The target was a cupin domain-containing protein from Hyphomicrobiales, possibly a single domain of a larger chain. Its binding site was formed mostly by loops, and the binder was an 81-residue miniprotein.

Target sequence: MQSTVKEISRTSTTFSYQPIRLPDQALEIVASLYTIAPGTELPLHRHPFPRFGYVLKGELTIYNEDTGQVVHLREGQFGVEAIEQRHRGKSTGSGPLTLLVIDQVPPGMHNVDMLETSG

Starting binder sequence: MEGYEELSPRLRREFRRLLRELGGRPLSAEEAERHFRAFLRRARRRGIAEASTDRGEAVYALFYQAARDPAFRRELRRAIR

In silico complex, binder last:
């Protein structure tokens, strides 16, 4: 077996082609594992800061409600979620989705802003 | 139950109230979402800011599965009672 290094992603933009900019200050790094049953759709939300995502298992589909874009991620894929755009994610594989999420936020802040739909 | 134990006592109380809204039948996705939206509005009015963060997303994931799957609903109710 040979040791290797493989670049799996290089991007300067979010899925919706926005520039990636982190706050220019000391940051808190929050890593979370989402384990989501197949067929489960998470509620509408947005991220005030960039969110890095990596699919460890399963399949994720992201529906951007502001742009109409649909993004499909499979195991081993990485990306940066849209900033301040309304979207929702769904576990669309046959088995559970395991998703690594990394947020880089000003200390004490959360990077998920749950939304109410307009009535 | 994983995810539930990390919630604040106030959010746990509101989640238990949300679960009591479920009867015996599975709900459609649209019905489950309506219940969650009402829960979110109620939690906001009560000043539970945690409900509007990724903690609210954790509540939704548990609730959505319980609303769609009565066997999971019974298991969840046992685990948190």
């Amino acid at each position: 077996m040979q040791s290797t290094v493989k670049e799996i992603s290089r991007t300067s933009t979010t899925f919706s082609y926005q520039p990636i900019r982190l706050p220019d200050q000391a940051l808190e790094i929050v890593a979370s594992l989402y384990t989501i049953a197949p067929g489960t759709e998470l509620p509408l939300h947005r991220h005030p800061f960039p969110r890095f995502g990596y699919v460890l298992k399963g399949e994720l589909t992201i529906y951007n409600e502001d742009t109409g874009q649909v993004v499909h991620l499979r195991e081993g894929q990485f990306g940066v979620e849209a900033i301040e755009q309304r979207h929702r994610g769904k576990s669309t594989g046959s088995g559970p989705l395991t998703l690594l999420v990394i947020d880089q936020v000003p200390p004490g802040m959360h990077n998920v802003d749950m939304l109410e739909t307009s009535g | 139950m994983e995810g539930y134990e990390e919630l604040s006592p106030r959010l746990r109380r509101e989640f238990r109230r949300l679960l009591r809204e479920l009867g015996g039948r599975p709900l459609s996705a649209e019905e489950a979402e309506r219940h969650f939206r009402a829960f979110l509005r109620r939690a906001r009015r009560r000043g539970i800011a945690e409900a509007s963060t990724d903690r609210g997303e954790a509540v939704y994931a548990l609730f959505y599965q319980a609303a769609r799957d009565p066997a999971f609903r019974r298991e969840l109710r046992r685990a948190i009672r």

The site comprised one target loop bearing Thr40, Glu41, Leu42, Pro43 and His45, another running from His110 to Thr117, and the strand residues Tyr34 and Arg88. The binder faced it with helices 2 and 3 and the loop between them. Every structure and effect on binding described here was computed rather than measured.

## Round 1: E33Q

E33Q, in binder helix 2, left predicted affinity essentially unchanged. Glu33 had formed a salt bridge with target Arg88, whereas the neutral glutamine only grazed target Glu41. The bridge apparently contributed little, and the starting design remained the current lead.

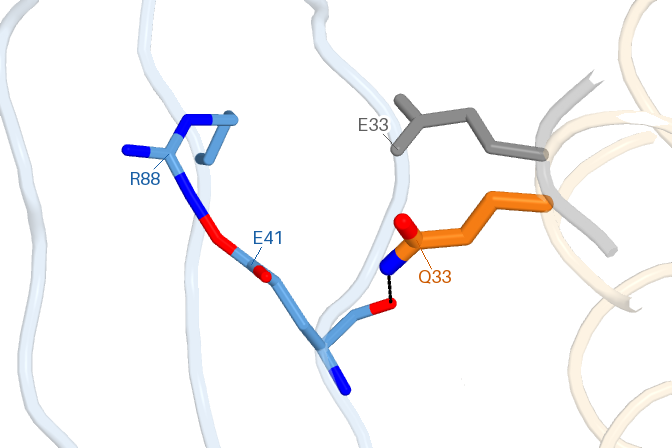
E33Q beside target Glu41 and Arg88, with the old side chain in gray, the new one in orange and target residues in blue. In every panel, a dashed line is a polar contact in that particular model; the text goes by what most predictions agree on, which may be fewer bonds.

## Round 2: R37Q

With R37Q, a turn further along helix 2, predicted affinity rose sharply. Arg37 had scarcely met target Thr117. Glutamine hydrogen-bonded to the target backbone at Leu115 and Thr117 and lay against Glu116 and Thr117, while binder Leu40 gained contact with target Glu116. An amide can both donate and accept hydrogen bonds, which probably suited this exposed backbone. The variant became the current lead.

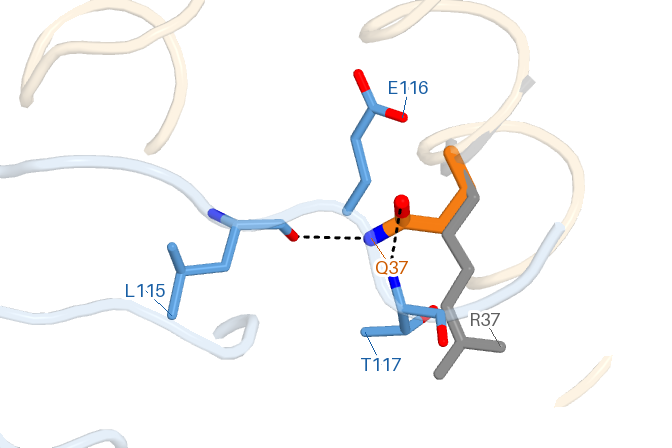
R37Q with target Leu115, Glu116 and Thr117.

## Round 3: Y60R

Y60R, in helix 3, was predicted to weaken binding greatly and was dropped. Tyr60 had rested against target Leu42 and Pro43 and hydrogen-bonded to the backbone of target Glu41. The variant could not be placed reliably, so its contacts were unknown, but a flexible, charged chain was plausibly a poor substitute for a ring on this nonpolar patch.

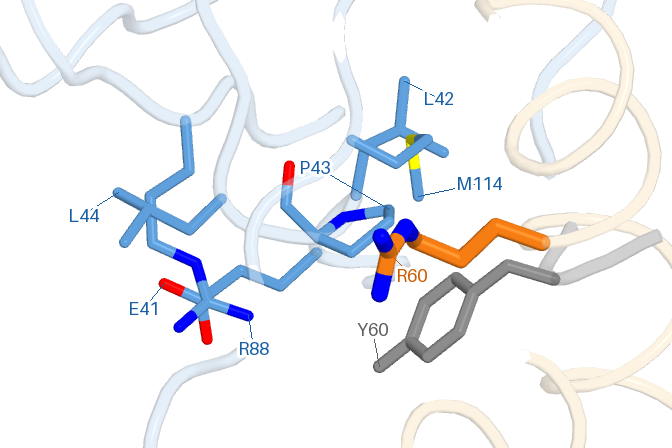
Y60R laid onto the earlier design's pose, near target Glu41, Leu42 and Pro43.

## Round 4: E57V

Predicted affinity held steady with E57V in helix 3, and the edit was not kept. Valine still touched target Tyr34 but could not form the hydrogen bond that Glu57 had made to it, and binder Phe36 lost contact with target Pro43. This suggested that position 57 did not require a polar side chain.

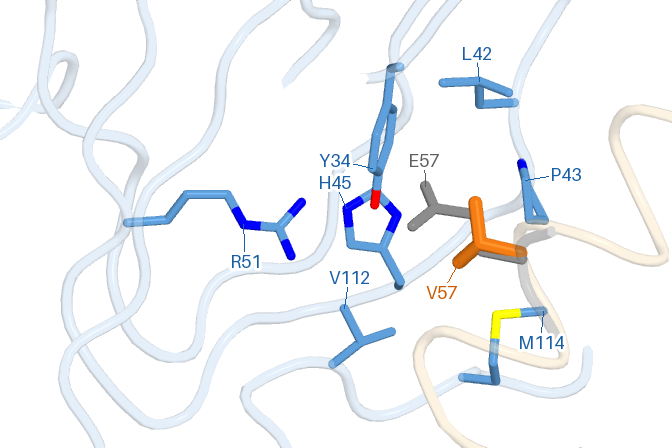
E57V among target Tyr34, Leu42, Pro43, His45 and Met114.

## Round 5: Q37T

Q37T decreased predicted affinity, so Gln37 stayed. Threonine made a hydrogen bond to target Thr117 but gave up glutamine's bond to the Leu115 backbone and its close fit against Glu116 and Thr117. Binder Leu40 also parted from target Met114. The shorter, branched side chain seemed unable to span the same stretch of loop.

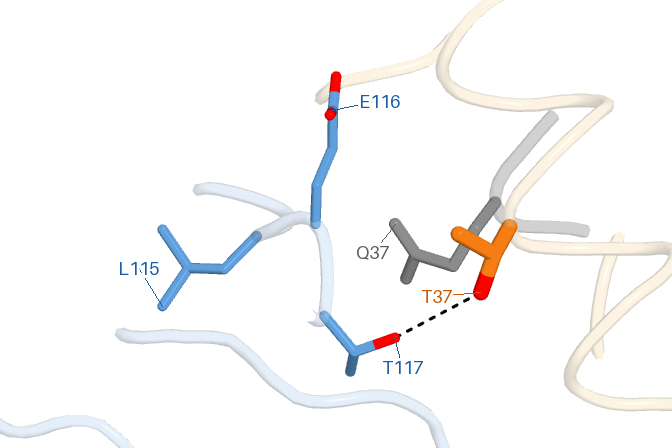
Q37T next to target Leu115, Glu116 and Thr117.

## Round 6: Y60F

Y60F was predicted to strengthen binding and joined R37Q in the current lead. Removing the hydroxyl ended the hydrogen bond to the backbone of target Glu41, yet the ring stayed against Leu42 and Pro43, and binder Glu57 gained contact with target Met114. The ring appeared to be the useful part; the hydroxyl's bond may not have repaid the cost of shedding its water.

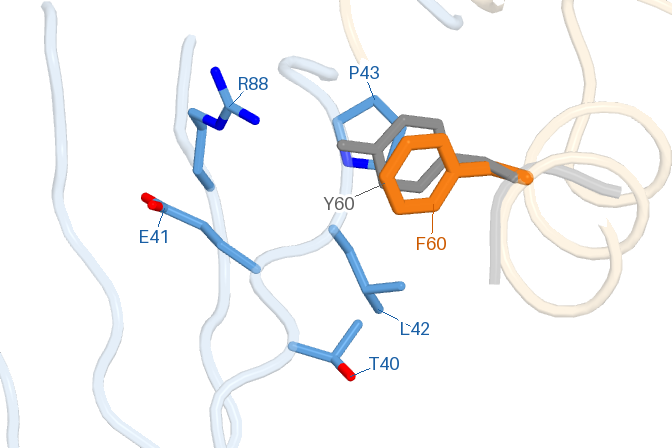
Y60F with target Thr40, Glu41, Leu42, Pro43 and Arg88.

## Round 7: S52D

Predicted affinity fell steeply with S52D, in the binder's connecting loop, and serine was retained. The main-chain hydrogen bond to target Met114 survived, but binder Gln37 lost its hold on target Glu116 and Thr117. One possible explanation was that the added negative charge repelled Glu116 and disturbed that end of the target loop.

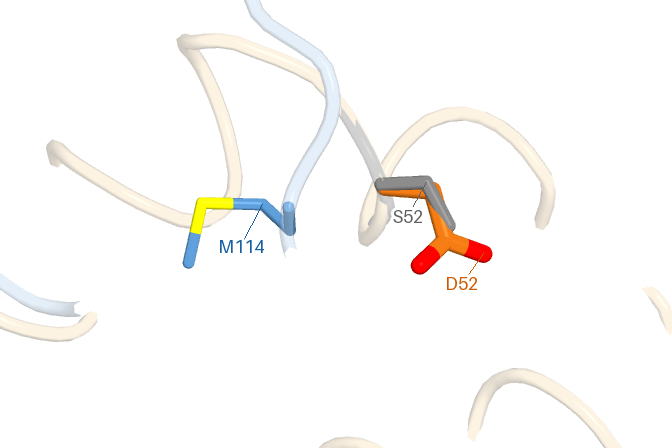
S52D beside target Met114.

## Round 8: R44E

The R44E variant, with a charge reversed in helix 2, was expected to be a much weaker binder and was set aside. Arg44 had lain along target Glu116 and formed a salt bridge with it. Glutamate put a like charge there instead, and binder Leu40 and Arg41 lost their contact and salt bridge, respectively, with Glu116. Repulsion probably compounded the missing attraction.

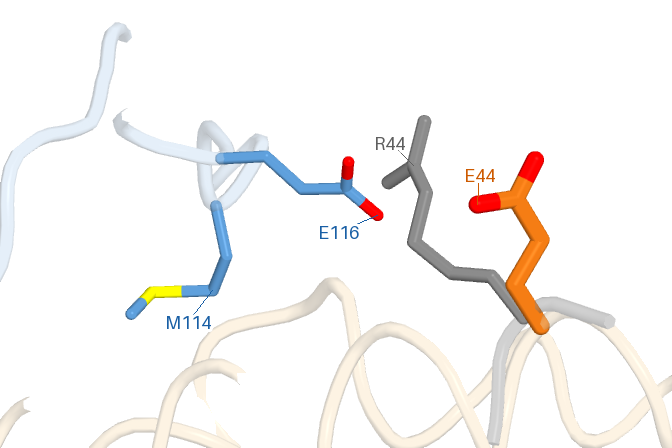
R44E near target Met114 and Glu116.

## Round 9: L40K

L40K, also in helix 2, caused a large decrease in predicted affinity and was discarded. Leu40 had nestled against target Met114 and Glu116. Lysine exchanged that fit for a hydrogen bond to the backbone of target Leu115, while binder Gln37 lost its contacts with target Glu116 and Thr117. The new polar bond evidently could not offset the disrupted packing.

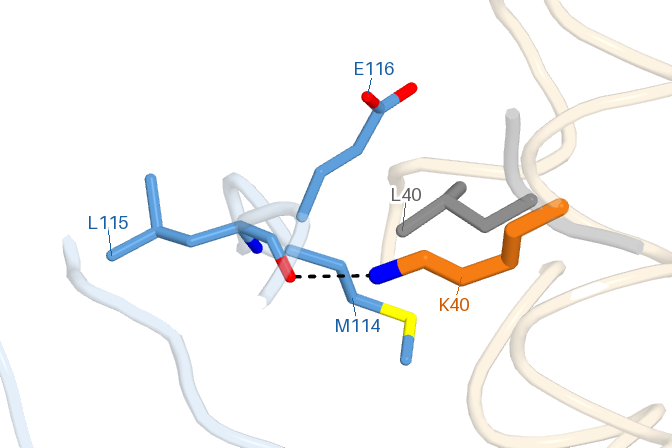
L40K with target Met114, Leu115 and Glu116.

## Round 10: S52Y

S52Y made no appreciable difference to predicted affinity and was not carried forward. Tyrosine preserved the main-chain bond to target Met114, leaned against Met114 and Glu116, and hydrogen-bonded to Glu116. However, binder Leu40 lost contact with both, and binder Arg44 no longer lay against Glu116. The large ring seemed to replace its neighbours' contributions without adding to them.

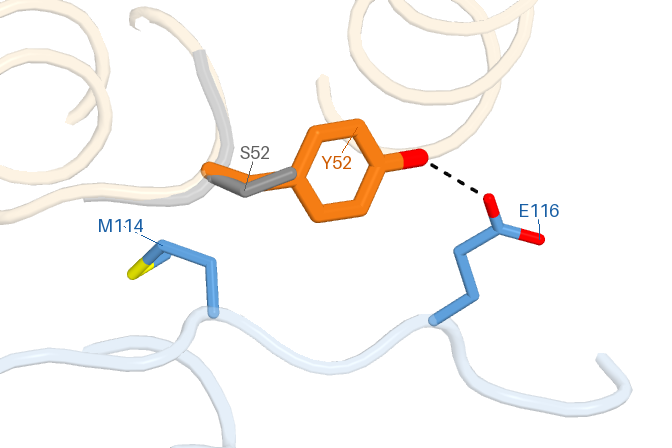
S52Y alongside target Met114 and Glu116.

## Round 11: E33H

With E33H, predicted affinity stayed about level, leaving the current lead in place. Histidine traded the salt bridge to target Arg88 for a hydrogen bond to the backbone of target Glu41. Together with E33Q, this suggested that position 33 tolerated quite different polar residues.

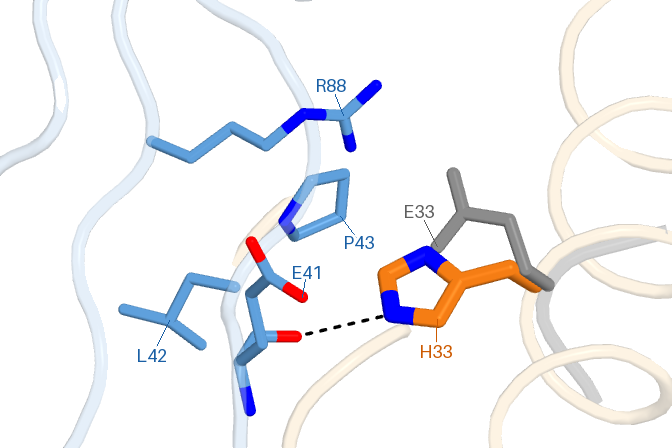
E33H near target Glu41, Leu42, Pro43 and Arg88.

## Round 12: Q37T

Q37T, now tried with Phe60 present, was again predicted to weaken binding and was rejected. Gln37 had fitted against target Glu116 and Thr117 and bonded to the Thr117 backbone, whereas threonine made only marginal contact with Thr117. Insufficient reach remained a likely cause.

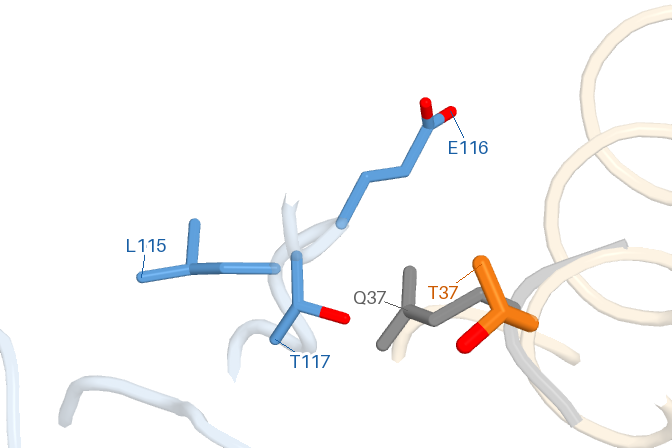
Q37T with target Leu115, Glu116 and Thr117.

## Round 13: A51S

Predicted affinity decreased with the loop edit A51S, and alanine was kept. Ala51 had only skimmed target Met114, and serine brushed His110, Val112 and Asp113 just as lightly, but the whole binder shifted. Binder Ser52 lost its main-chain bond to target Met114, while binder Thr53 and Phe60 left target His110 and Leu42, respectively.

In the new pose, binder Leu40 met target Leu115, and binder Glu57 touched target Val112 and formed a salt bridge with target Arg51. These gains apparently fell short of the losses. The contacts did not explain why a hydroxyl moved the binder.

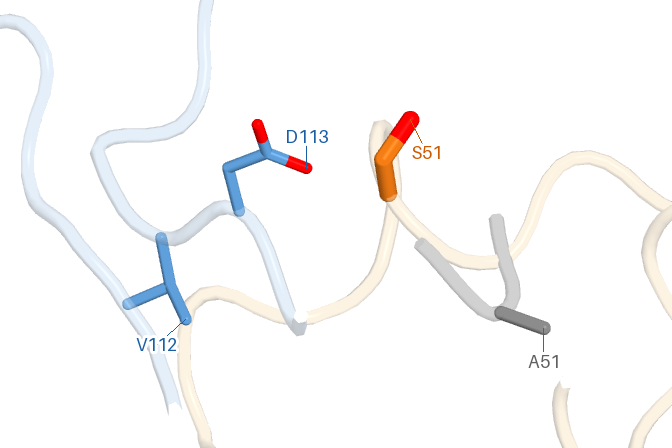
A51S with the old binder laid onto the new pose, beside target Val112 and Asp113.

## Round 14: L40Y

The L40Y variant was expected to be a weaker binder and was not adopted. Tyrosine maintained leucine's contacts with target Met114 and Glu116 and added a hydrogen bond to the Met114 backbone. Elsewhere, target Pro43 gained contact with binder Glu57 but lost binder Phe36, and target Glu116 lost its contact with binder Gln37 and its salt bridge with binder Arg41. The bulkier ring may have unsettled its neighbours.

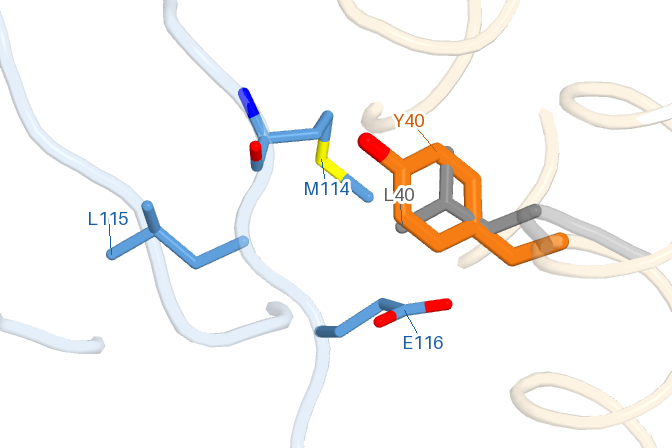
L40Y beside target Met114, Leu115 and Glu116.

## Round 15: E57R

E57R made predicted affinity fall sharply, so the current lead stood. Glu57 had hydrogen-bonded to target Tyr34 and sat among Tyr34, Leu42 and Met114. No dependable model of the new complex emerged. Arginine may have been too large for this mostly nonpolar space, or its charge unwelcome near target Arg51.

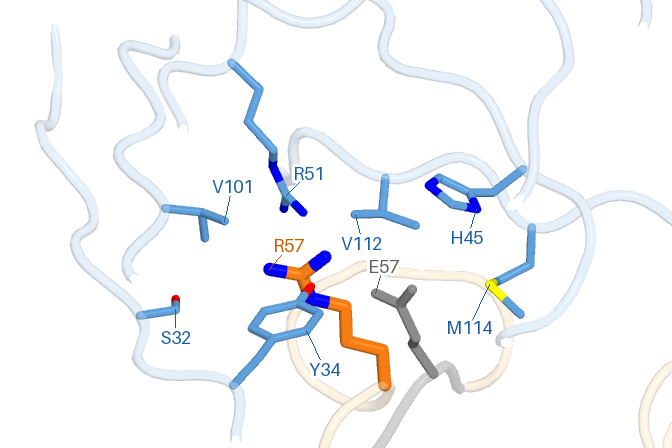
E57R laid onto the earlier design's pose, among target Tyr34, His45, Arg51 and Met114.

## Round 16: R44Y

R44Y was predicted to weaken binding severely, and Arg44 was retained. The variant's placement was too uncertain to assign contacts, but tyrosine could not have reproduced the salt bridge to target Glu116. Along with R44E, this pointed to a preference for positive charge at position 44.

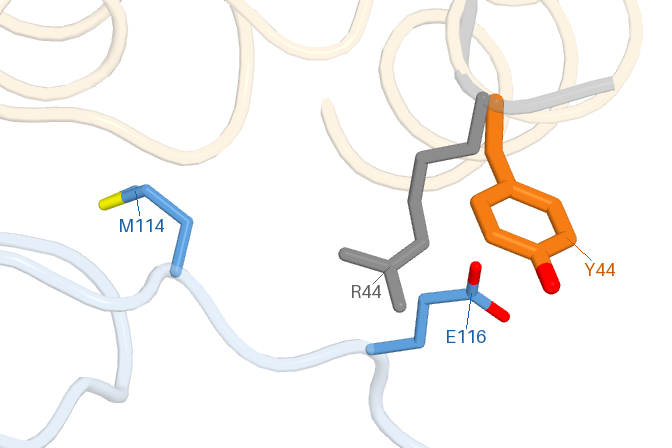
R44Y laid onto the earlier design's pose, near target Met114 and Glu116.

## Round 17: Q37N

With Q37N, predicted affinity fell, and the edit was dropped. Asparagine offered the same amide on a chain one carbon shorter and only just reached target Thr117. Glutamine's backbone hydrogen bond and snug fit disappeared, as did the contacts of binder Leu40 with target Met114 and Glu116. Length therefore seemed to matter as well as chemistry.

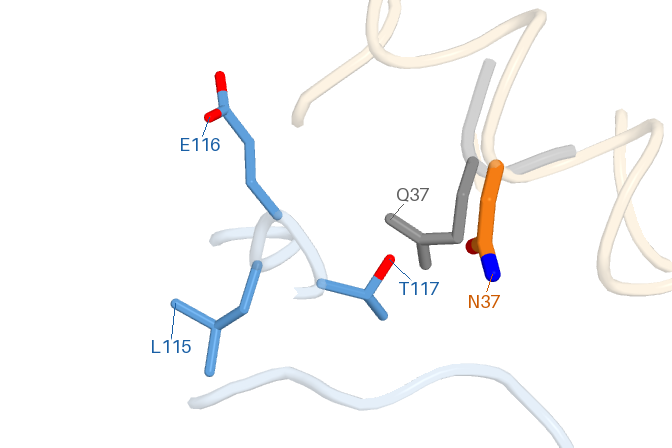
Q37N next to target Leu115, Glu116 and Thr117.

## Round 18: E57M

E57M increased predicted affinity and entered the current lead. Methionine gave up the hydrogen bond to target Tyr34, stayed in contact with Tyr34, Leu42 and Met114, and extended to Pro43 and His45. A flexible, uncharged chain probably filled this space better than glutamate. Valine had brought no predicted gain, suggesting that nonpolar character helped only with enough length.

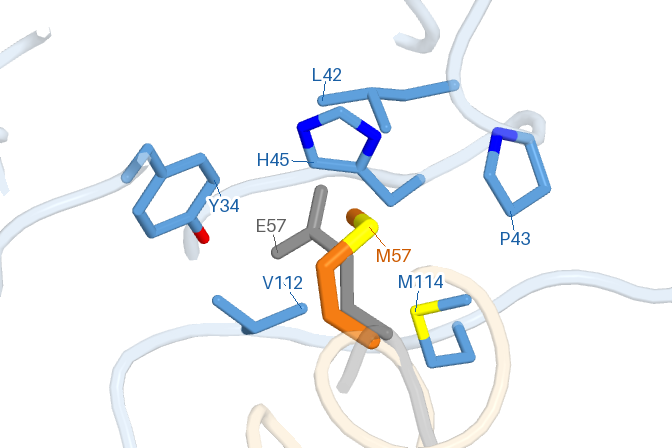
E57M among target Tyr34, Leu42, Pro43, His45, Val112 and Met114.

## Round 19: Q37R

Q37R, which restored the starting residue, was predicted to weaken binding and was not kept. Arginine merely grazed target Glu116 and Thr117 and lacked glutamine's hydrogen bond to the Thr117 backbone. Extra length and positive charge apparently could not replace a well-placed amide, even beside an acidic residue.

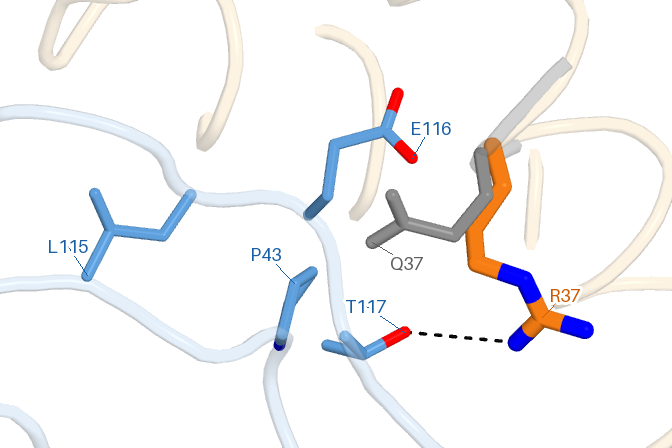
Q37R with target Pro43, Leu115, Glu116 and Thr117.

## The final design and the target's preferences

The best design came from round 18 and carried R37Q/E57M/Y60F. It was expected to be a much stronger binder than the starting design, and its interface was modelled with confidence.

Final binder sequence: MEGYEELSPRLRREFRRLLRELGGRPLSAEEAERHFQAFLRRARRRGIAEASTDRGMAVFALFYQAARDPAFRRELRRAIR

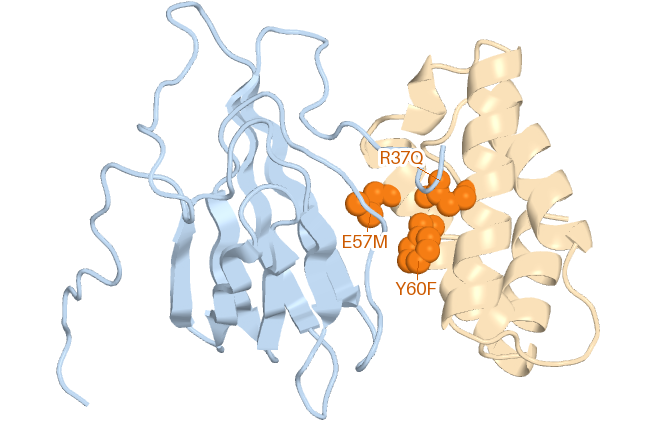
The final complex, with the target in pale blue, the binder in pale orange and the side chains changed by R37Q/E57M/Y60F as orange spheres.

Along the target loop from Met114 to Thr117, the predictions favored glutamine at binder position 37 to reach the backbone, leucine at 40 to fit against Met114 and Glu116, and arginine at 44 to pair with Glu116. On the patch around target Tyr34, Leu42 and Pro43, they favored a long nonpolar chain at 57 and a plain aromatic ring at 60.

Binder position 33 tolerated the polar replacements tried, and position 52, which bonded through its main chain, accepted serine or tyrosine. Binder Phe36, Arg41, Thr53, Asp54 and Tyr64 also lined the final interface but were never varied.

The predictions argued against acidic residues at 44 or 52, tyrosine at 44, arginine at 57 or 60, lysine or tyrosine at 40, serine at 51, and shorter side chains or arginine at 37. Overall, they favored side chains that fitted the target while preserving their neighbours' contacts, since an added hydrogen bond brought no predicted gain when the surrounding packing was lost.